The target was the type II toxin-antitoxin system HicB family antitoxin from Vagococcus fluvialis.

Target sequence: MELVEYVAVFQELNDQFYVFFPDLPGVETFGNSLVASKEEAEKILQDSIIDTSNIPVATNIGRFEELYPKDILSLVQAKI

Starting nanobody, numbered sequentially like the target: EVQLVESGGGLVQPGGSLRLSCAASGYPLSIFSMGWYRQAPGKGREFVAAITSNGRTNYADSVKGRFTISRDNSKNTVYLQMNSLRAEDTAVYYCAAYRPRRDSFAYWGQGTQVTVSS

The two are predicted to dock like this:
């Protein structure tokens, strides 16, 4: 089993978490809680990987810590 | 900077329907994820519905099956269709625009009042 891993950024807005993957344009979702948003992030990442022969390169989390210093960051895995 | 103006609120009887509109100017709406939030008297602002820039939707449990969010990028407008309205849906409804890959900043409209009463 092969895994890929990408950084997800979680931005809180009232009772909602906006989630996106900076390395994967257009891969974004919302969750009603932090727990729900992590589950949605895993689902949308897995759904976004249709063609395993052309997987975008993942950027190191430290780079995104510089870009999103106030946001929650998490590494999210998907099977390929 | 995006400007958001909500409209379509009003007084409606229980079981009725309203369609809210949120017209955007300043930037194309297509680059934003959009949401609707509401605030009832004496309560905090709560999430109602959201739609991502590529069309993925999410709803609060309390409105699933009754409310539908949609967007029309050609009119630079997002909509909230509210069916089977209940008294507990009474609130000021706010449109929010959120730009991916920016900091945690959201643009808010000024709100439109929805009142569900007999």
């Amino acid at each position: 089993m092969e895994l890929v891993e990408y950084v997800a950024v979680f931005q809180e807005l009232n009772d909602q978490f906006y989630v996106f993957f900076p390395d994967l344009p257009g891969v974004e979702t919302f969750g009603n809680s932090l727990v729900a948003s992590k589950e949605e992030a895993e689902k949308i990442l897995q759904d976004s990987i249709i063609d395993t022969s052309n997987i975008p390169v993942a950027t190191n989390i430290g780079r995104f810590e510089e870009l999103y210093p106030k946001d929650i960051l998490s590494l999210v895995q998907a099977k390929i | 900077e995006v400007q958001l103006v909500e409209s379509g609120g009003g007084l409606v009887q229980p079981g009725g329907s309203l369609r809210l509109s949120c017209a955007a100017s300043g930037y194309p709406l297509s680059i934003f994820s959009m949401g609707w939030y509401r605030q009832a008297p004496g309560k905090g602002r709560e999430f109602v519905a959201a739609i991502t820039s590529n069309g993925r939707t999410n709803y609060a449990d309390s409105v699933k099956g009754r409310f539908t969010i949609s967007r029309d990028n050609s009119k630079n407008t997002v909509y909230l269709q509210m069916n089977s309205l209940r008294a507990e849906d009474t609130a000021v409804y706010y449109c929010a625009a959120y730009r991916p890959r920016r900091d945690s900043f959201a643009y808010w409209g000024q709100g439109t009042q929805v009142t569900v009463s007999s």

All structures and outcomes described here were computed rather than measured, and real binding may differ.

In round 1, Ser33Asp + Asn54Ala, in the binder's CDR1 and CDR2, lowered predicted affinity. Neither the starting design nor the variant could be placed reliably on the target, so contacts offered no explanation. The starting design remained the current lead.

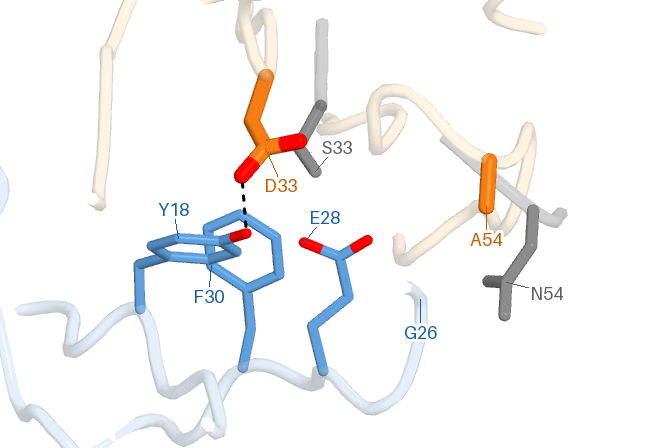
Ser33Asp + Asn54Ala with target Tyr18, Gly26, Glu28 and Phe30, showing old side chains in gray, new ones in orange and target residues in blue. Each close-up shows one of several predicted models, with close polar atoms joined by dashes; some don't hold up in repeat predictions, and the text doesn't count them.

Round 2 introduced Tyr98Asp in CDR3, which was expected to hurt. A small charged side chain replaced an aromatic ring, but the binding geometry remained uncertain and no contact could be blamed. The substitution was dropped.

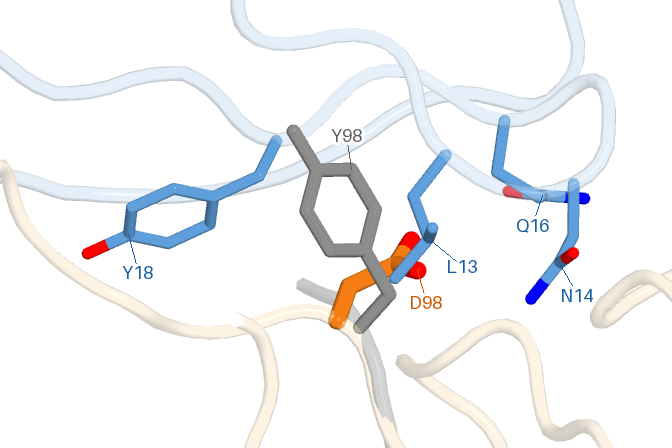
Tyr98Asp with target Leu13, Asn14, Gln16 and Tyr18, the old binder overlaid on the new pose.

Predicted affinity was lower with Arg56Met + Pro100Met in round 3. The pair removed a positive charge from CDR2 and a backbone constraint from CDR3. Without a dependable pose, the cause stayed unclear, and neither substitution was kept.

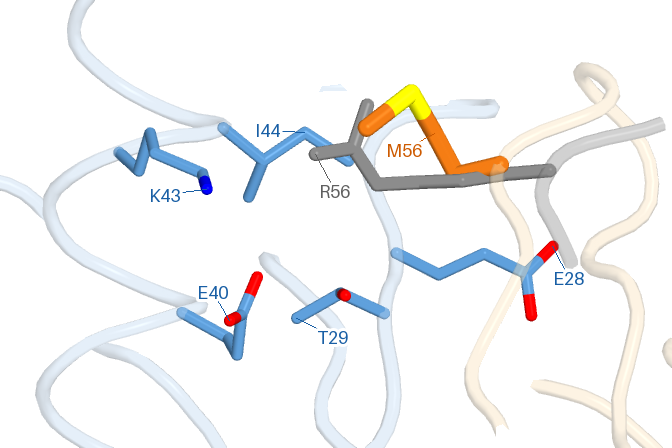
Arg56Met with target Glu28, Thr29, Glu40, Lys43 and Ile44.

Ala106Pro, in round 4, was expected to help. The nanobody now adopted a credible pose, with Pro106 resting against Leu13 on a target strand. Proline offers a nonpolar ring and restricts the backbone, so it may have both covered the leucine and steadied the end of CDR3. This variant became the current lead.

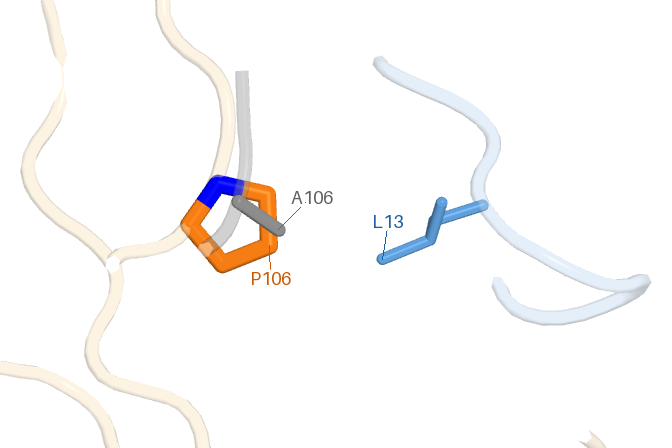
Ala106Pro with target Leu13.

In round 5, Met34Ile + Ser53Thr gave much higher predicted affinity. Binder position 34 made no consistent target contact before or after. Thr53 kept one hydrogen bond to target Glu28 but lacked the additional backbone bond of Ser53. Binder Ser104 gained contact with target Gln11, while binder Asn58 lost a hydrogen bond to target Gln16. These contacts did not account for so large a gain, though the two β-branched residues may have helped shape their loops. Both were carried forward.

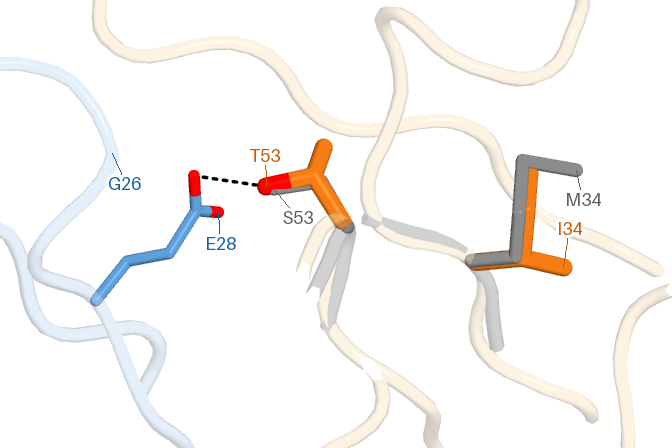
Met34Ile + Ser53Thr with target Gly26 and Glu28.

Round 6 tested Arg102Phe + Ser104Thr in CDR3, and predicted affinity fell. Arg102 had lain against target Leu67 and Tyr68, whereas Phe102 only grazed Tyr68. Thr104 merely brushed target Gln11 and Asp71, and binder Arg101 lost its backbone hydrogen bond to Gln11. CDR2 gained two hydrogen bonds and lost one, which apparently did not offset the looser CDR3 fit. The current lead was retained.

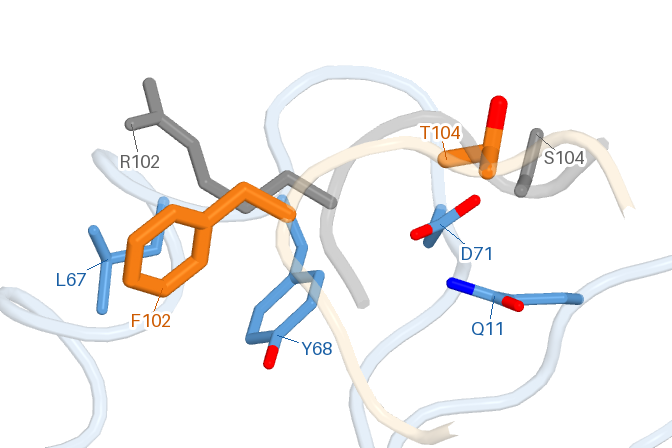
Arg102Phe + Ser104Thr with target Gln11, Leu67, Tyr68 and Asp71.

Tyr59Glu + Pro106Thr, in round 7, was expected to hurt considerably and was discarded. The backbone of Tyr59 had hydrogen-bonded to target Asn32, and Pro106 had covered target Leu13, but the variant had no reliable pose. This agreed with a role for the proline, although the new charge in CDR2 could also have contributed.

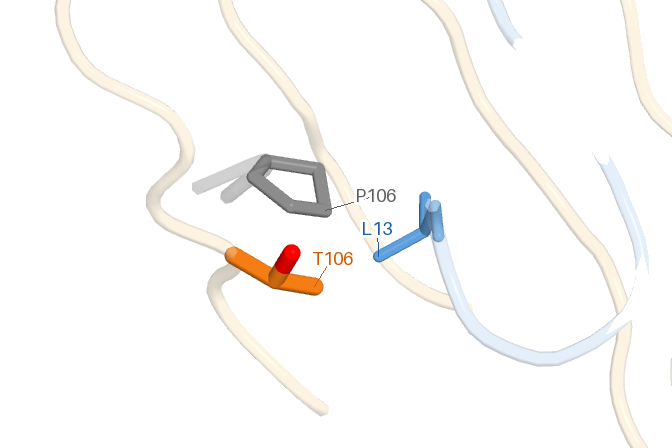
Pro106Thr with target Leu13.

In round 8, predicted affinity was much lower with Arg99Asp + Ser104Thr. Arg99 had only skimmed target Tyr18, and neither new residue held a stable contact. Binder Arg101 lost its bond to target Gln11 and binder Arg102 left target Leu67, despite gains at binder Ser33 and Thr53. Charge reversal may have rearranged CDR3, but the threonine's share could not be separated. Both substitutions were dropped.

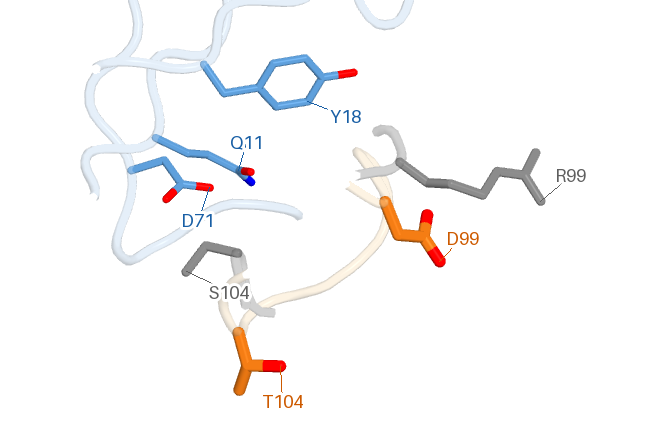
Arg99Asp + Ser104Thr with target Gln11, Tyr18 and Asp71.

Round 9 brought Asn54Gln + Tyr98Phe, and predicted affinity was higher. Phe98 preserved the tyrosine's contacts with target Tyr18 and Phe30 and added Leu13, suggesting that a ring without a hydroxyl suited this hydrophobic strand surface. Gln54 gave up the asparagine's hydrogen bond to the target Gly26 backbone, and binder Asn58 lost one to target Asn32. Better packing may have outweighed those losses, though neither substitution was tested alone. The pair entered the current lead.

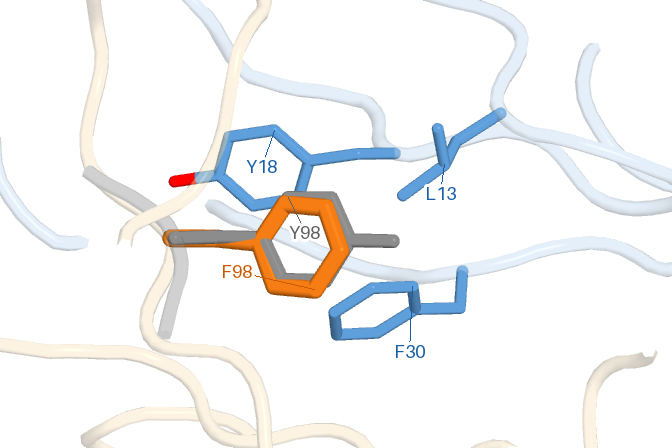
Tyr98Phe with target Leu13, Tyr18 and Phe30.

Arg99Pro + Phe105Asp sharply lowered predicted affinity in round 10 and was rejected. Neither position had engaged the target much, and neither did so afterward. However, binder Pro100 came off target Phe20, and binder Arg101 and Ser104 both lost target Gln11. The substitutions probably acted indirectly, through the shape of CDR3.

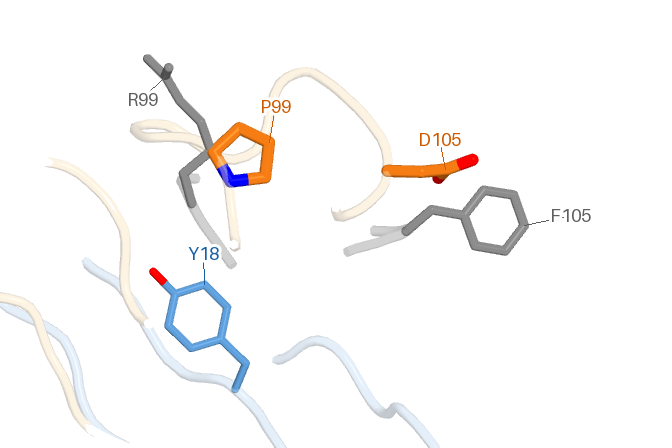
Arg99Pro + Phe105Asp with target Tyr18.

In round 11, Thr52Tyr + Ser104Val was expected to hurt substantially. Thr52 had sat against target Glu28 and Phe30, and Ser104 against target Gln11. The variant could not be positioned with confidence, possibly because the larger side chains crowded one or both sites. The current lead stood.

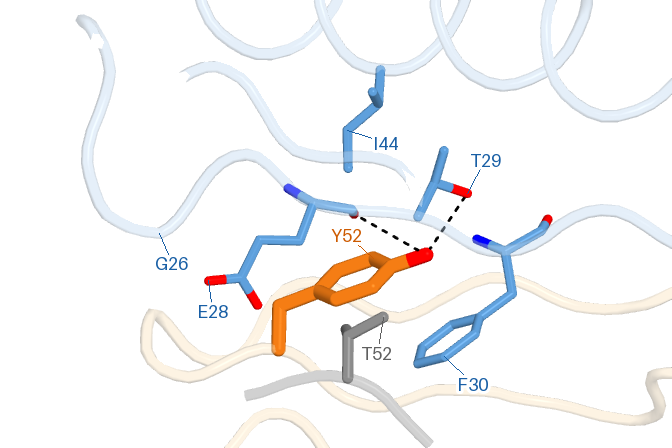
Thr52Tyr with target Gly26, Glu28, Thr29, Phe30 and Ile44.

Predicted affinity dropped steeply with Arg99Val + Pro100Gly in round 12. Val99 made no lasting contact, and Gly100 only brushed target Tyr18 and Phe20, where proline had pressed against Phe20. The backbone bond of binder Arg101 moved from target Gln11 to Tyr68, and binder Ser104 also left Gln11. A more flexible, displaced loop was a plausible cause. Neither substitution was adopted.

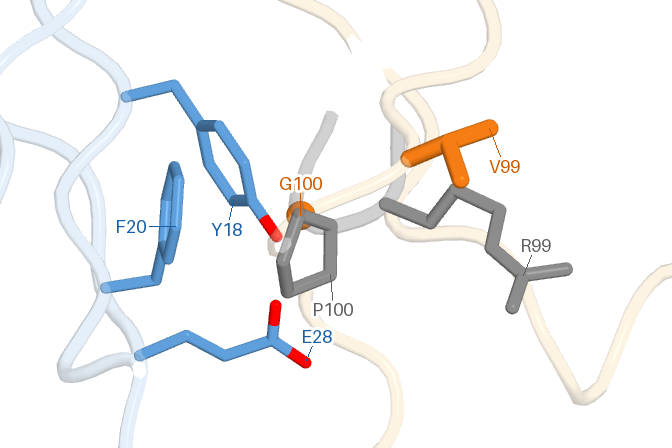
Arg99Val + Pro100Gly with target Tyr18, Phe20 and Glu28.

Round 13 tested Arg99Gly alone, and predicted affinity was much lower. Glycine grazed target Tyr18 as arginine had, yet binder Arg101 and Ser104 again lost target Gln11. Arg99 was therefore kept, its likely role being to organize CDR3. Binder Thr53 regained its backbone bond to target Glu28, as in rounds 6, 8, 10 and 12, so that bond did not signal improvement.

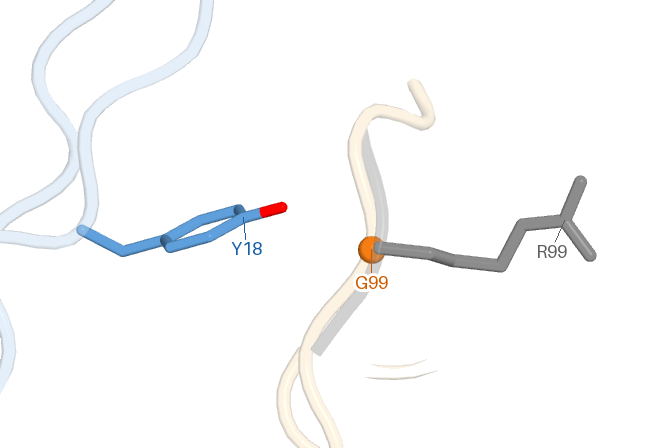
Arg99Gly with target Tyr18.

Ala50Ile, in round 14, was expected to hurt severely. The small methyl group of this CDR2 alanine had fitted against target Phe30, and with isoleucine no trustworthy pose remained. The site probably lacked room for a branched side chain, even a hydrophobic one, and alanine stayed.

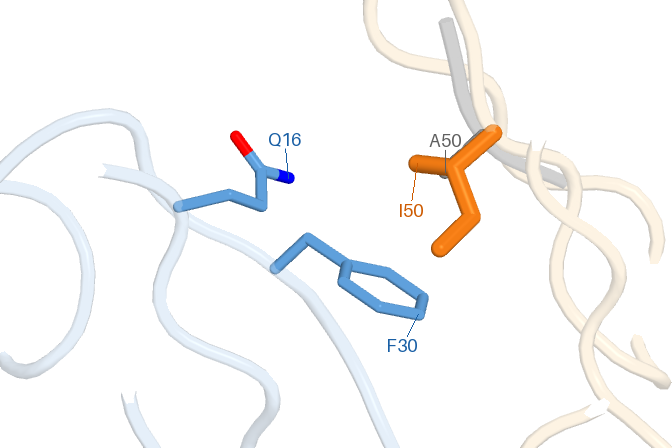
Ala50Ile with target Gln16 and Phe30.

In round 15, Ser33Leu + Ser104His gave far lower predicted affinity. Leu33 retained contact with target Phe30 and reached Tyr18, but could not replace the serine's hydrogen bond to target Glu28. His104 left target Gln11 for glancing contacts with Leu67, Tyr68 and Asp71. Binder Phe98 lost target Phe30, binder Arg102 lost target Leu67, and binder Arg101 shifted from target Gln11 to Phe20 and Phe21. The added bulk seemed to disturb the wider interface, and the pair was dropped.

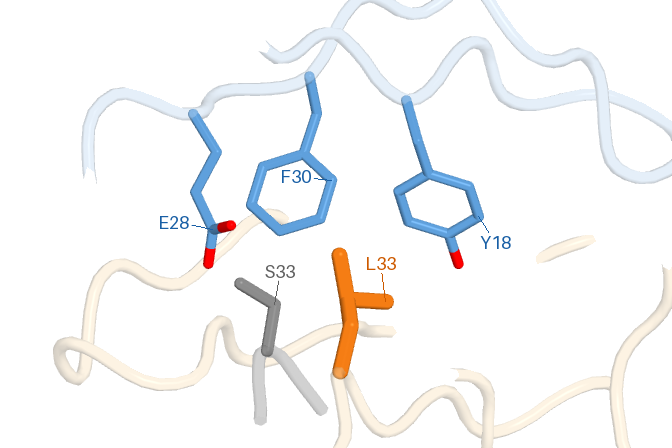
Ser33Leu with target Tyr18, Glu28 and Phe30.

Round 16 introduced Arg56Trp + Arg99Met, which was expected to hurt markedly. Arg56 had formed a hydrogen bond to target Thr29 and a salt bridge to Glu40 while lying against Ile44 on the same helix as Glu40. Tryptophan touched Thr29 and Ile44 but made neither polar interaction. Met99 still skimmed target Tyr18, while binder Ser104 lost target Gln11. Either substitution could have caused the decline, and neither was kept.

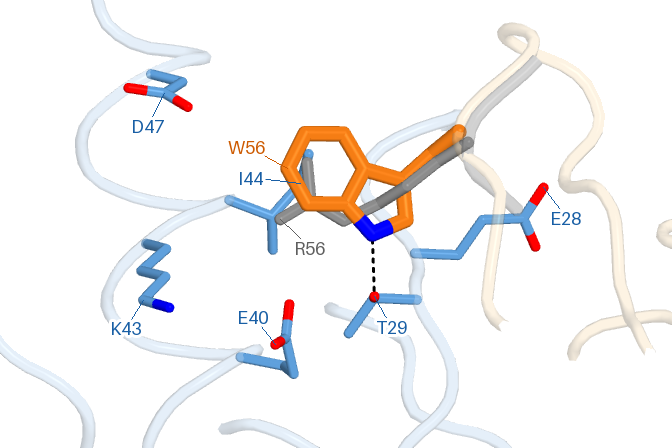
Arg56Trp with target Glu28, Thr29, Glu40, Lys43, Ile44 and Asp47.

The best design was thus that of round 9, carrying Met34Ile + Ser53Thr + Asn54Gln + Tyr98Phe + Ala106Pro. Its predicted affinity was much higher than that of the starting design, and its interface was modelled with moderate confidence.

Final sequence: EVQLVESGGGLVQPGGSLRLSCAASGYPLSIFSIGWYRQAPGKGREFVAAITTQGRTNYADSVKGRFTISRDNSKNTVYLQMNSLRAEDTAVYYCAAFRPRRDSFPYWGQGTQVTVSS

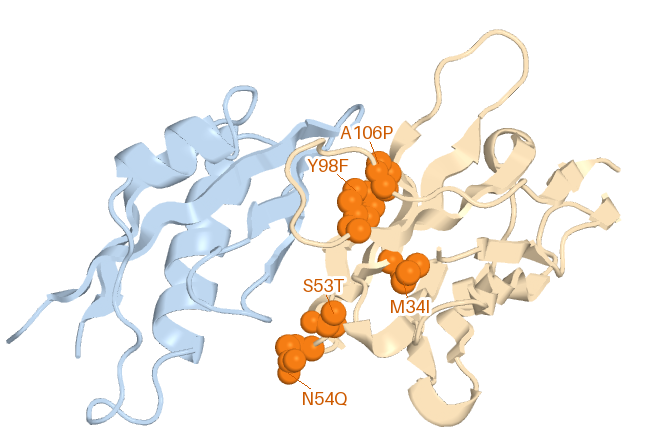
The final complex, with the target in pale blue, the binder in pale orange and side chains that differ from the start as orange spheres.

The predictions favored nonpolar coverage of the target's strand residues Leu13, Tyr18, Phe20 and Phe30. Binder Phe98 spanned Leu13, Tyr18 and Phe30, binder Pro100 met Phe20, and binder Pro106 joined framework Tyr37 and Trp108 around Leu13. Near target Phe30 and Glu28, they favored small binder residues: Ala50, Thr52 and a hydrogen-bonding Ser33. Binder Arg56 supplied a long, positive side chain for target Glu40 and Ile44.

In CDR3, the predictions favored keeping Arg99 despite its minimal direct contact, with the Arg101 backbone and a small Ser104 against target Gln11, and Arg102 against target Leu67. They disfavored added bulk at binder positions 33, 50, 52 and 104, and loss of Arg56, Arg99 or either CDR3 proline. Among these, only Ala50, Arg99 and Pro106 were assessed by single substitutions, so the other preferences were less certain.